Mutational analysis of a minibinder against a cupin domain protein

The target is a cupin type-2 domain-containing protein from Eubacteriales. Its binding site consists mainly of β-strands, bordered by loops and a short helical stretch near the C terminus. The 90-residue minibinder meets this site with one strand and two helices.

Target sequence: MPTARRKLLCSDKNYMFVLMECKAGTAQPPHSHPHTQVDYLLEGEIDMQVGNEVRRMHAGDIVQVPGNVPHAFCRVYQDTRWLEFFTPAREDILPREEQKEKE

Starting binder sequence: MKELDEEFEFINDPSYLESAKETAKDLLMFLEKLDKIIDDNKDTVKLSIKARKAVLKALKKIVNEDEYKDVFEEMEERIKGLKILLKKLQ

Modelled complex:
Amino acid sequence: MPTARRKLLCSDKNYMFVLMECKAGTAQPPHSHPHTQVDYLLEGEIDMQVGNEVRRMHAGDIVQVPGNVPHAFCRVYQDTRWLEFFTPAREDILPREEQKEKE
Amino acid sequence: MKELDEEFEFINDPSYLESAKETAKDLLMFLEKLDKIIDDNKDTVKLSIKARKAVLKALKKIVNEDEYKDVFEEMEERIKGLKILLKKLQ
């Protein structure tokens, strides 16, 4: 059973929009990437690391993560859904078939 | 622990989403929330332009374009306004 799902809403070279879901009790390891990220929580409650700070987030909250800033959902209190926007596109996480279409 | 077993579900069919109309509402609310955290900063205006373009592209895939024509026209007009603002900040 996957602990998280990504539903790709759109992608092109300049941006990517994903509908994300994860289960309560999961913890994501910190990571970073050069892409700017904006997360908007639709449902659930989490603790989110951005850089050296951790903040509690609820449905309706939005956060920008600048490029190359470490971040993670450090604690997921409830099943959580969120919109996740990247610019430029996170081509590194696309399925192999989608990456080939970009020639 | 490094890489989660995640599956991408490519949206080819609006029925894949539990509700295309609810997803459209969520995408539009994302833009309203984003507006509250951006300012007349060059980088955040660039971010807003790209986010609006992305929402427009996603909506065109998941909703009927005729039903959302006024929304699309309003979004394109706001993108034009943001591009003008960006020029003033450069």

Every structure and effect described here is a computed prediction, not a measurement. Each design is made from, and compared with, the best design so far, called the parent. Mutated positions always belong to the binder.

(1) Mutation of M to K at position 29 leaves predicted binding essentially unchanged, and the parent is kept. Both side chains rest on target Y40 from helix 1. The aliphatic stem of lysine probably substitutes for methionine against the ring.

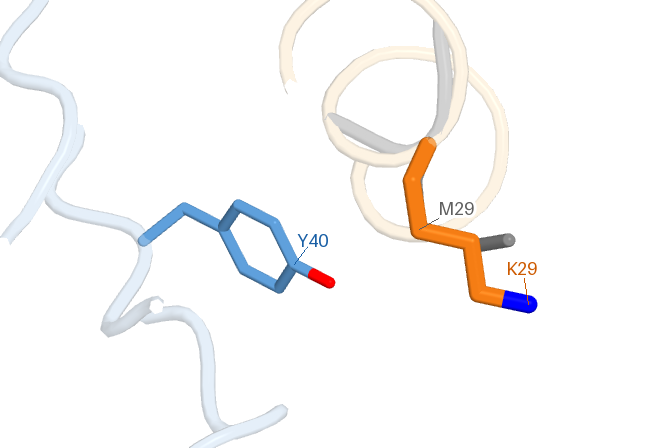
M to K at position 29 beside target Y40, with the old side chain in gray, the new one in orange and the target in blue. These views use one predicted model apiece and draw its polar contacts as dashes; only those that persist from model to model count as bonds in the text.

(2) Combining D to K at position 5, E to P at 6, E to D at 9 and L to R at 47 gives a far poorer predicted binder, which is discarded. No reliable binding mode emerges. In the parent, binder E6 and E9 form salt bridges with target R6 and R5, and binder L47 lies on target V38 and F85. Proline in the strand or a charge on that hydrophobic patch could each be responsible.

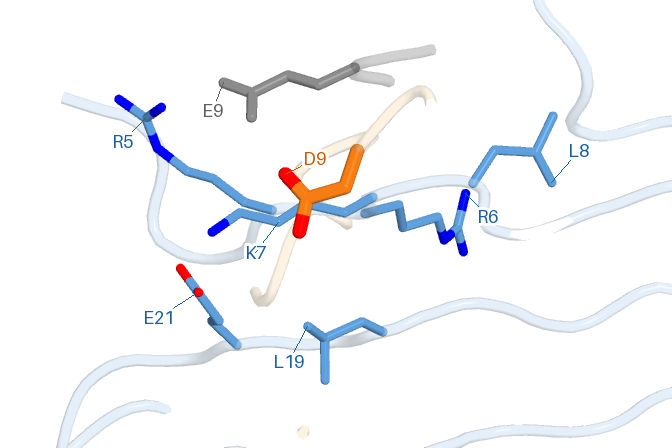
E to D at position 9, laid onto the parent's pose, near target R5, R6, K7 and L8.

(3) The design with L to V at position 47 underperforms in silico and is dropped. In helix 2, valine keeps target F85 but trades target V38 for T36. The binder shifts, and its strand region loses contacts with target R5, R6 and K7. Leucine's longer reach may help hold the binder in place.

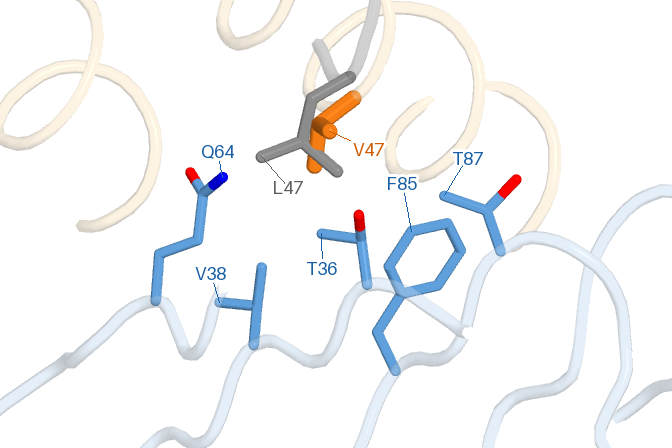
L to V at position 47 with target T36, V38 and F85.

(4) Mutation of M to L at position 29 is neutral in silico, so the parent stays. Leucine also lies against target Y40, and a few new contacts elsewhere bring no clear benefit. Together with lysine, this suggests that several aliphatic shapes fit here.

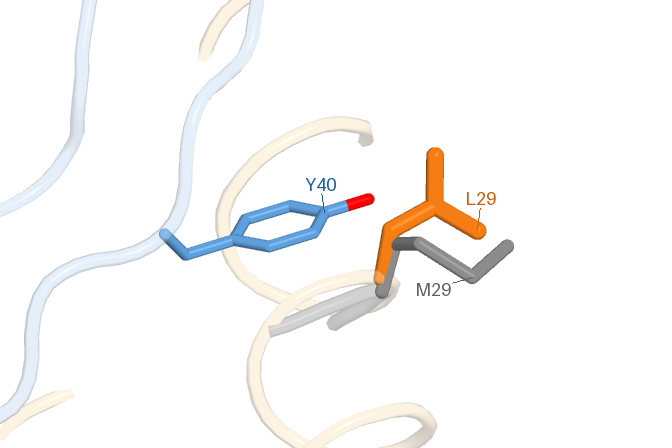
M to L at position 29 beside target Y40.

(5) Mutation of K to Y at position 50 is predicted to strengthen binding, and this design becomes the parent. Lysine in helix 2 touches and hydrogen-bonds to target T87, whereas tyrosine lies against target N14 and Y15. The ring's broad surface plausibly outweighs the loss of that bond and of salt bridges from binder E9 and K57 to target R5 and D12.

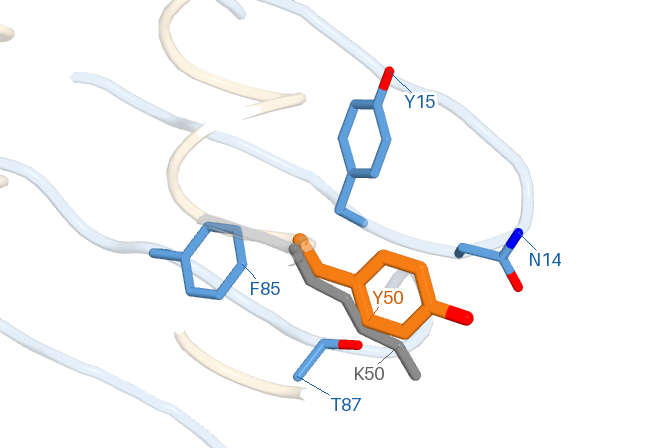
K to Y at position 50 with target N14, Y15, F85 and T87.

(6) Together, F to S at position 8, L to N at 27, V to F at 55 and A to E at 58 are expected to reduce affinity sharply and are not kept. The binder cannot be placed with confidence. In the parent, position 8 contacts target R6, I93 and P95, positions 27 and 55 both meet target F17, and position 58 sits on target L9 and C10. Three of these nonpolar residues become polar and one grows bulkier, but their separate effects are unknown.

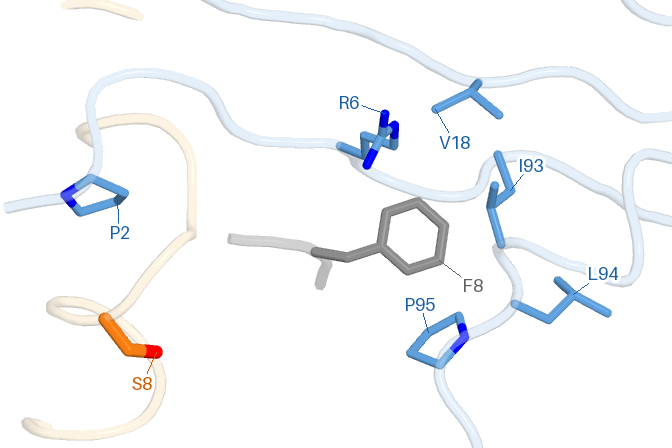
F to S at position 8, laid onto the parent's pose, near target R6, I93 and P95.

(7) Mutation of D to I at position 26 yields a poorer predicted binder and is set aside. Isoleucine in helix 1 keeps target L42 and adds target L83, but helix 2 loses contacts with target Y15 and C10. Aspartate may be preferred because it can pair with nearby target R81, as it does in the starting design, although not in this parent.

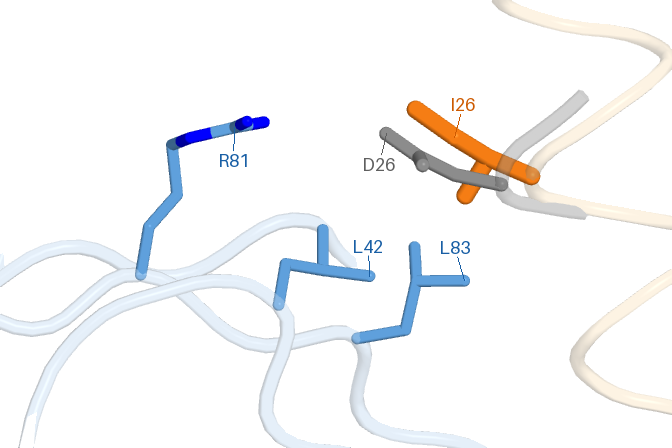
D to I at position 26 with target L42, R81 and L83.

(8) Mutation of P to I at position 14 has no appreciable predicted effect, and the parent is retained. Neither residue in this binder loop makes a lasting contact with the target, which probably explains the tolerance.

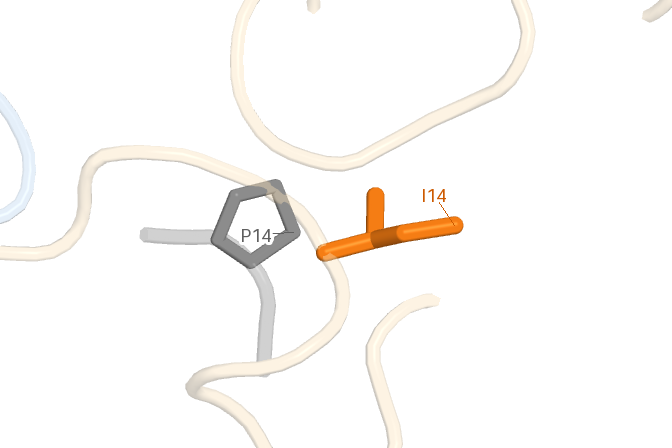
P to I at position 14, with no target residue near enough to be drawn.

(9) A design with E to W at position 7, F to A at 10, K to R at 53 and V to P at 55 is predicted to destabilize the complex and is not adopted. The binder shifts, and position 7 loses its backbone hydrogen bonds to target A4 and R6. Alanine gives up target L8 and P95, while positions 53 and 55 still touch target Y15 and F17. Disturbed strand pairing is one possible cause, and proline within helix 2 is another.

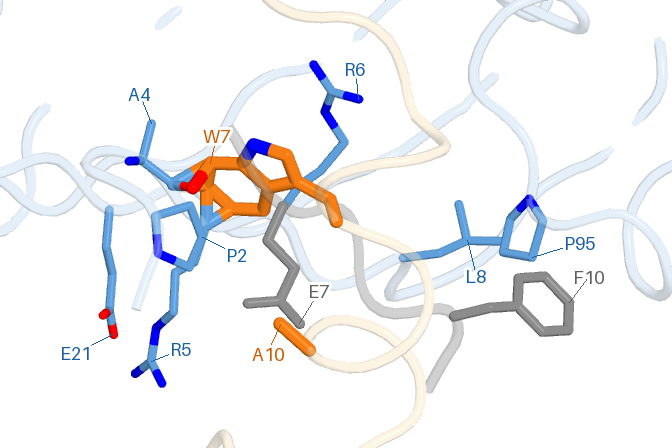
E to W at position 7 and F to A at position 10 with target A4, R6, L8 and P95.

(10) The combination of F to M at position 10, I to T at 37, Y to F at 50 and A to P at 54 underperforms by a wide margin in silico and is discarded. Methionine adds contacts with target R6 and I93, but threonine only grazes target I62, phenylalanine loses target N14, and proline loses target F17. Proline may also distort helix 2, though no single mutation can be blamed.

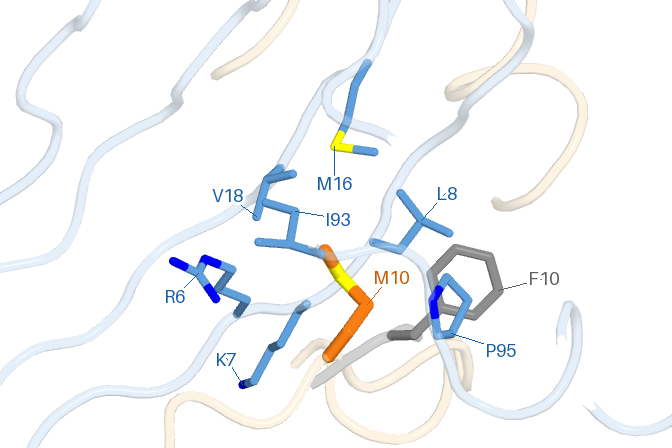
F to M at position 10, with the parent laid onto the new pose, near target R6, L8, I93 and P95.

(11) Mutations of K to N at position 2, F to Y at 8, F to E at 10 and A to G at 54 are jointly expected to enhance affinity, and all four pass into the new parent. Position 2 remains without a steady partner. Tyrosine keeps target P95 and exchanges target R6 and I93 for L8. Glutamate still touches target L8 and gains a salt bridge to target K102, despite the like charge of target E98 nearby. Glycine largely gives up alanine's contacts with target Y15, F17 and F85. The salt bridge or a closer approach of helix 2 may help, but the credit cannot be divided.

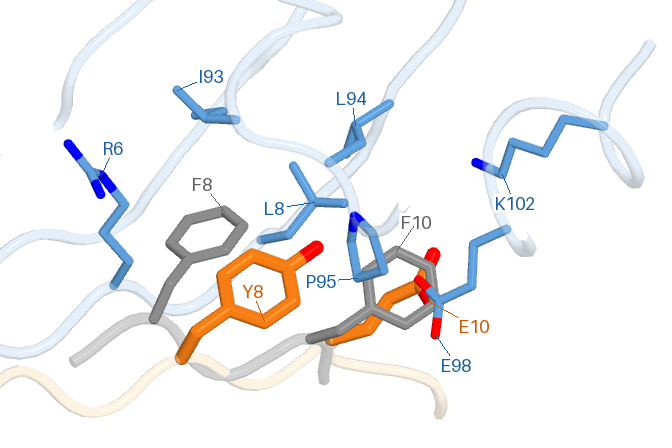
F to Y at position 8 and F to E at position 10 with target L8, P95, E98 and K102.

(12) Mutation of F to R at position 30 is predicted to weaken binding severely, leaving no dependable pose, and the parent stands. From helix 1, phenylalanine fills a pocket lined by target F17, V38, Y40, I62, L83 and F85. Burying a charge in so nonpolar a pocket is likely to be costly.

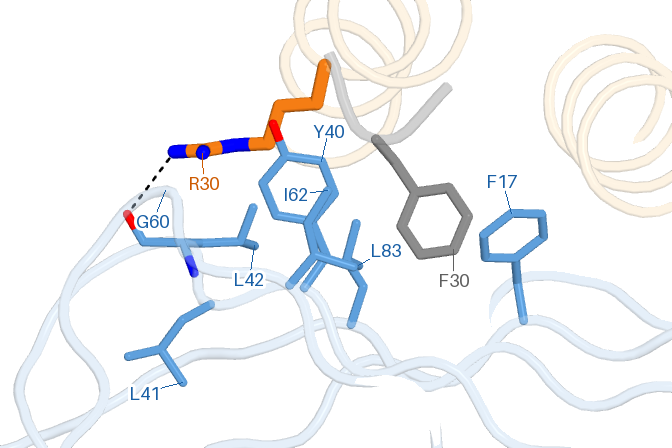
F to R at position 30 with target F17, Y40, I62 and L83.

(13) With L to H at position 4, the design performs much like the parent in silico and does not replace it. Leucine in this loop only brushes target T3, and histidine has no persistent contact, so little seems to depend on the side chain.

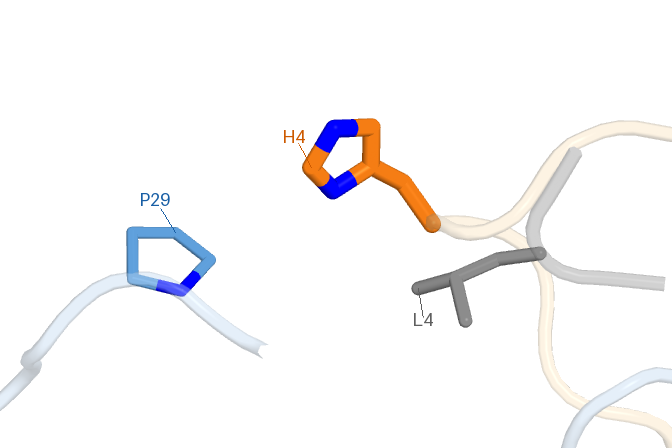
L to H at position 4, with the parent laid onto the new pose, near target P29.

(14) Introducing E to D at position 6, D to W at 26, K to F at 33 and Y to D at 50 is predicted to destabilize the complex greatly, and the design is dropped. Positions 6 and 26 lose salt bridges to target R6 and R81, and position 33 loses its hydrogen bond to the backbone of target G60. Aspartate at 50 hydrogen-bonds to target T87 but leaves target N14. The binder shifts, and tryptophan's added packing on target L19 apparently cannot offset the combined losses.

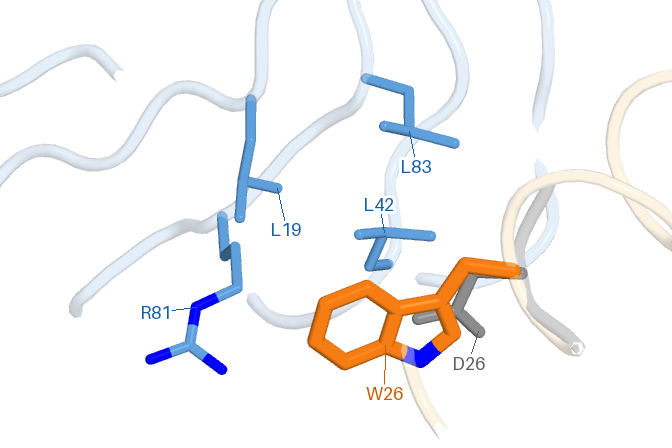
D to W at position 26 with target L19, L42 and R81.

(15) The design carrying T to F at position 23, M to I at 29, K to L at 33 and K to R at 61 is a much poorer predicted binder and is not kept. Phenylalanine extends from target L9 to L19 and L83, and arginine preserves the hydrogen bond to the backbone of target L9. However, isoleucine scarcely reaches target Y40, leucine cannot bond to target G60, and binder D26 loses its salt bridge to target R81. These polar losses may matter, though the mutations are not tested separately.

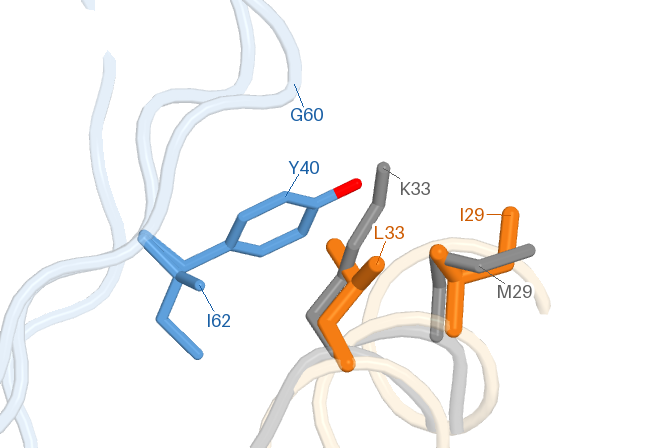
K to L at position 33 and M to I at position 29 with target Y40, G60 and I62.

(16) Mutation of G to M at position 54 is expected to reduce affinity greatly, so glycine stays. Glycine makes only glancing contact, whereas methionine presses against target C10, Y15, M16, F17 and F85. Meanwhile, binder D5 and E7 lose backbone hydrogen bonds to target A4. The extra contacts probably reflect crowding in a space that suits glycine or alanine.

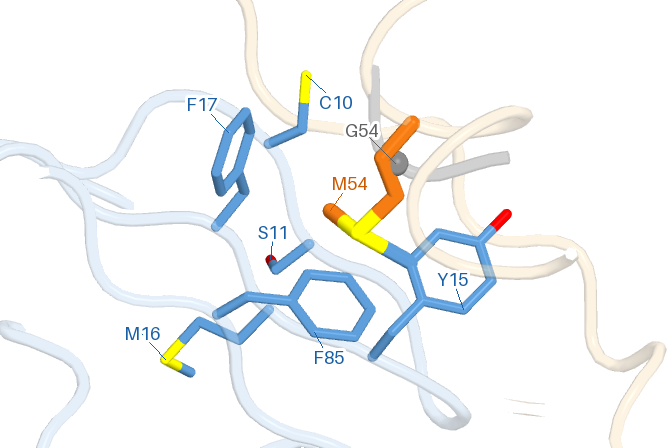
G to M at position 54 with target C10, Y15, M16, F17 and F85.

(17) Mutation of F to Y at position 30 is predicted to weaken binding, though less than arginine does, and is not adopted. Tyrosine keeps most of the pocket but loses target L83, and binder D5 loses backbone hydrogen bonds to target T3 and A4. Even a hydroxyl appears unwelcome in this nonpolar space.

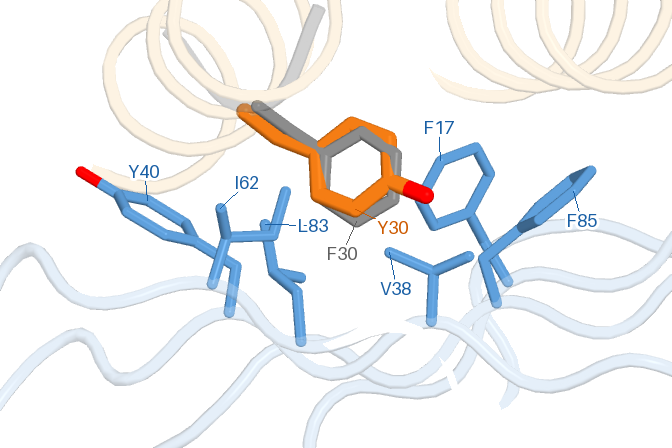
F to Y at position 30 with target F17, V38, Y40, I62, L83 and F85.

The best design overall is design 11, a far better predicted binder than the starting design, with a confidently modelled interface. It carries K to N at position 2, F to Y at 8, F to E at 10, K to Y at 50 and A to G at 54.

Final binder sequence: MNELDEEYEEINDPSYLESAKETAKDLLMFLEKLDKIIDDNKDTVKLSIYARKGVLKALKKIVNEDEYKDVFEEMEERIKGLKILLKKLQ

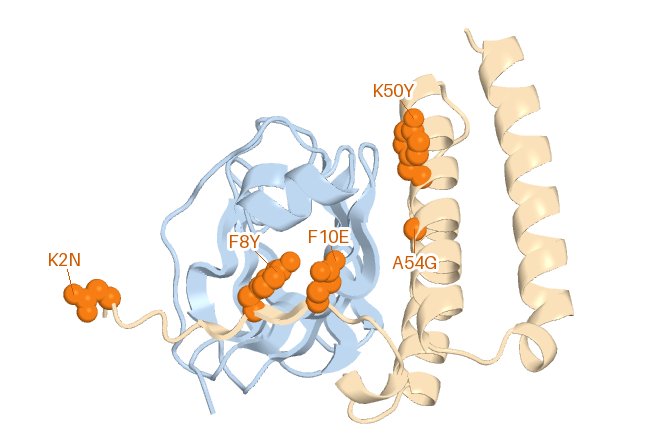
The final complex, with the target in pale blue, the binder in pale orange and the side chains that differ from the start as orange spheres.

For this target, the predictions favor a binder that pairs a strand with the target's N-terminal segment and lays two helices over its hydrophobic sheet. Binder positions 5, 7, 9 and 11 supply backbone hydrogen bonds along target T3 to L8. Glutamates at binder positions 6, 7 and 10 complement target R6, R5 and K102, and an aromatic residue at position 8 covers target L8 and P95.

On the helices, single mutations support phenylalanine at position 30 in the central pocket, leucine at 47 on target V38 and F85, tyrosine at 50 beside target Y15, aspartate at 26 near target R81, and a very small residue at 54. Nonpolar binder residues L27, I37, V55 and A58 extend the packing, and binder K33 reaches the backbone of target G60, although these are varied only in combinations. Positions 4, 14 and 29 tolerate the single substitutions tried.

The predictions disfavor charge or a hydroxyl at position 30, a shorter side chain at 47, bulk at 54 and a hydrophobic replacement at 26. Proline in the strand or in helix 2 is also suspect, though it is never tested alone. Added hydrophobic contact does not by itself improve predicted binding, particularly where it crowds the interface or displaces a polar interaction.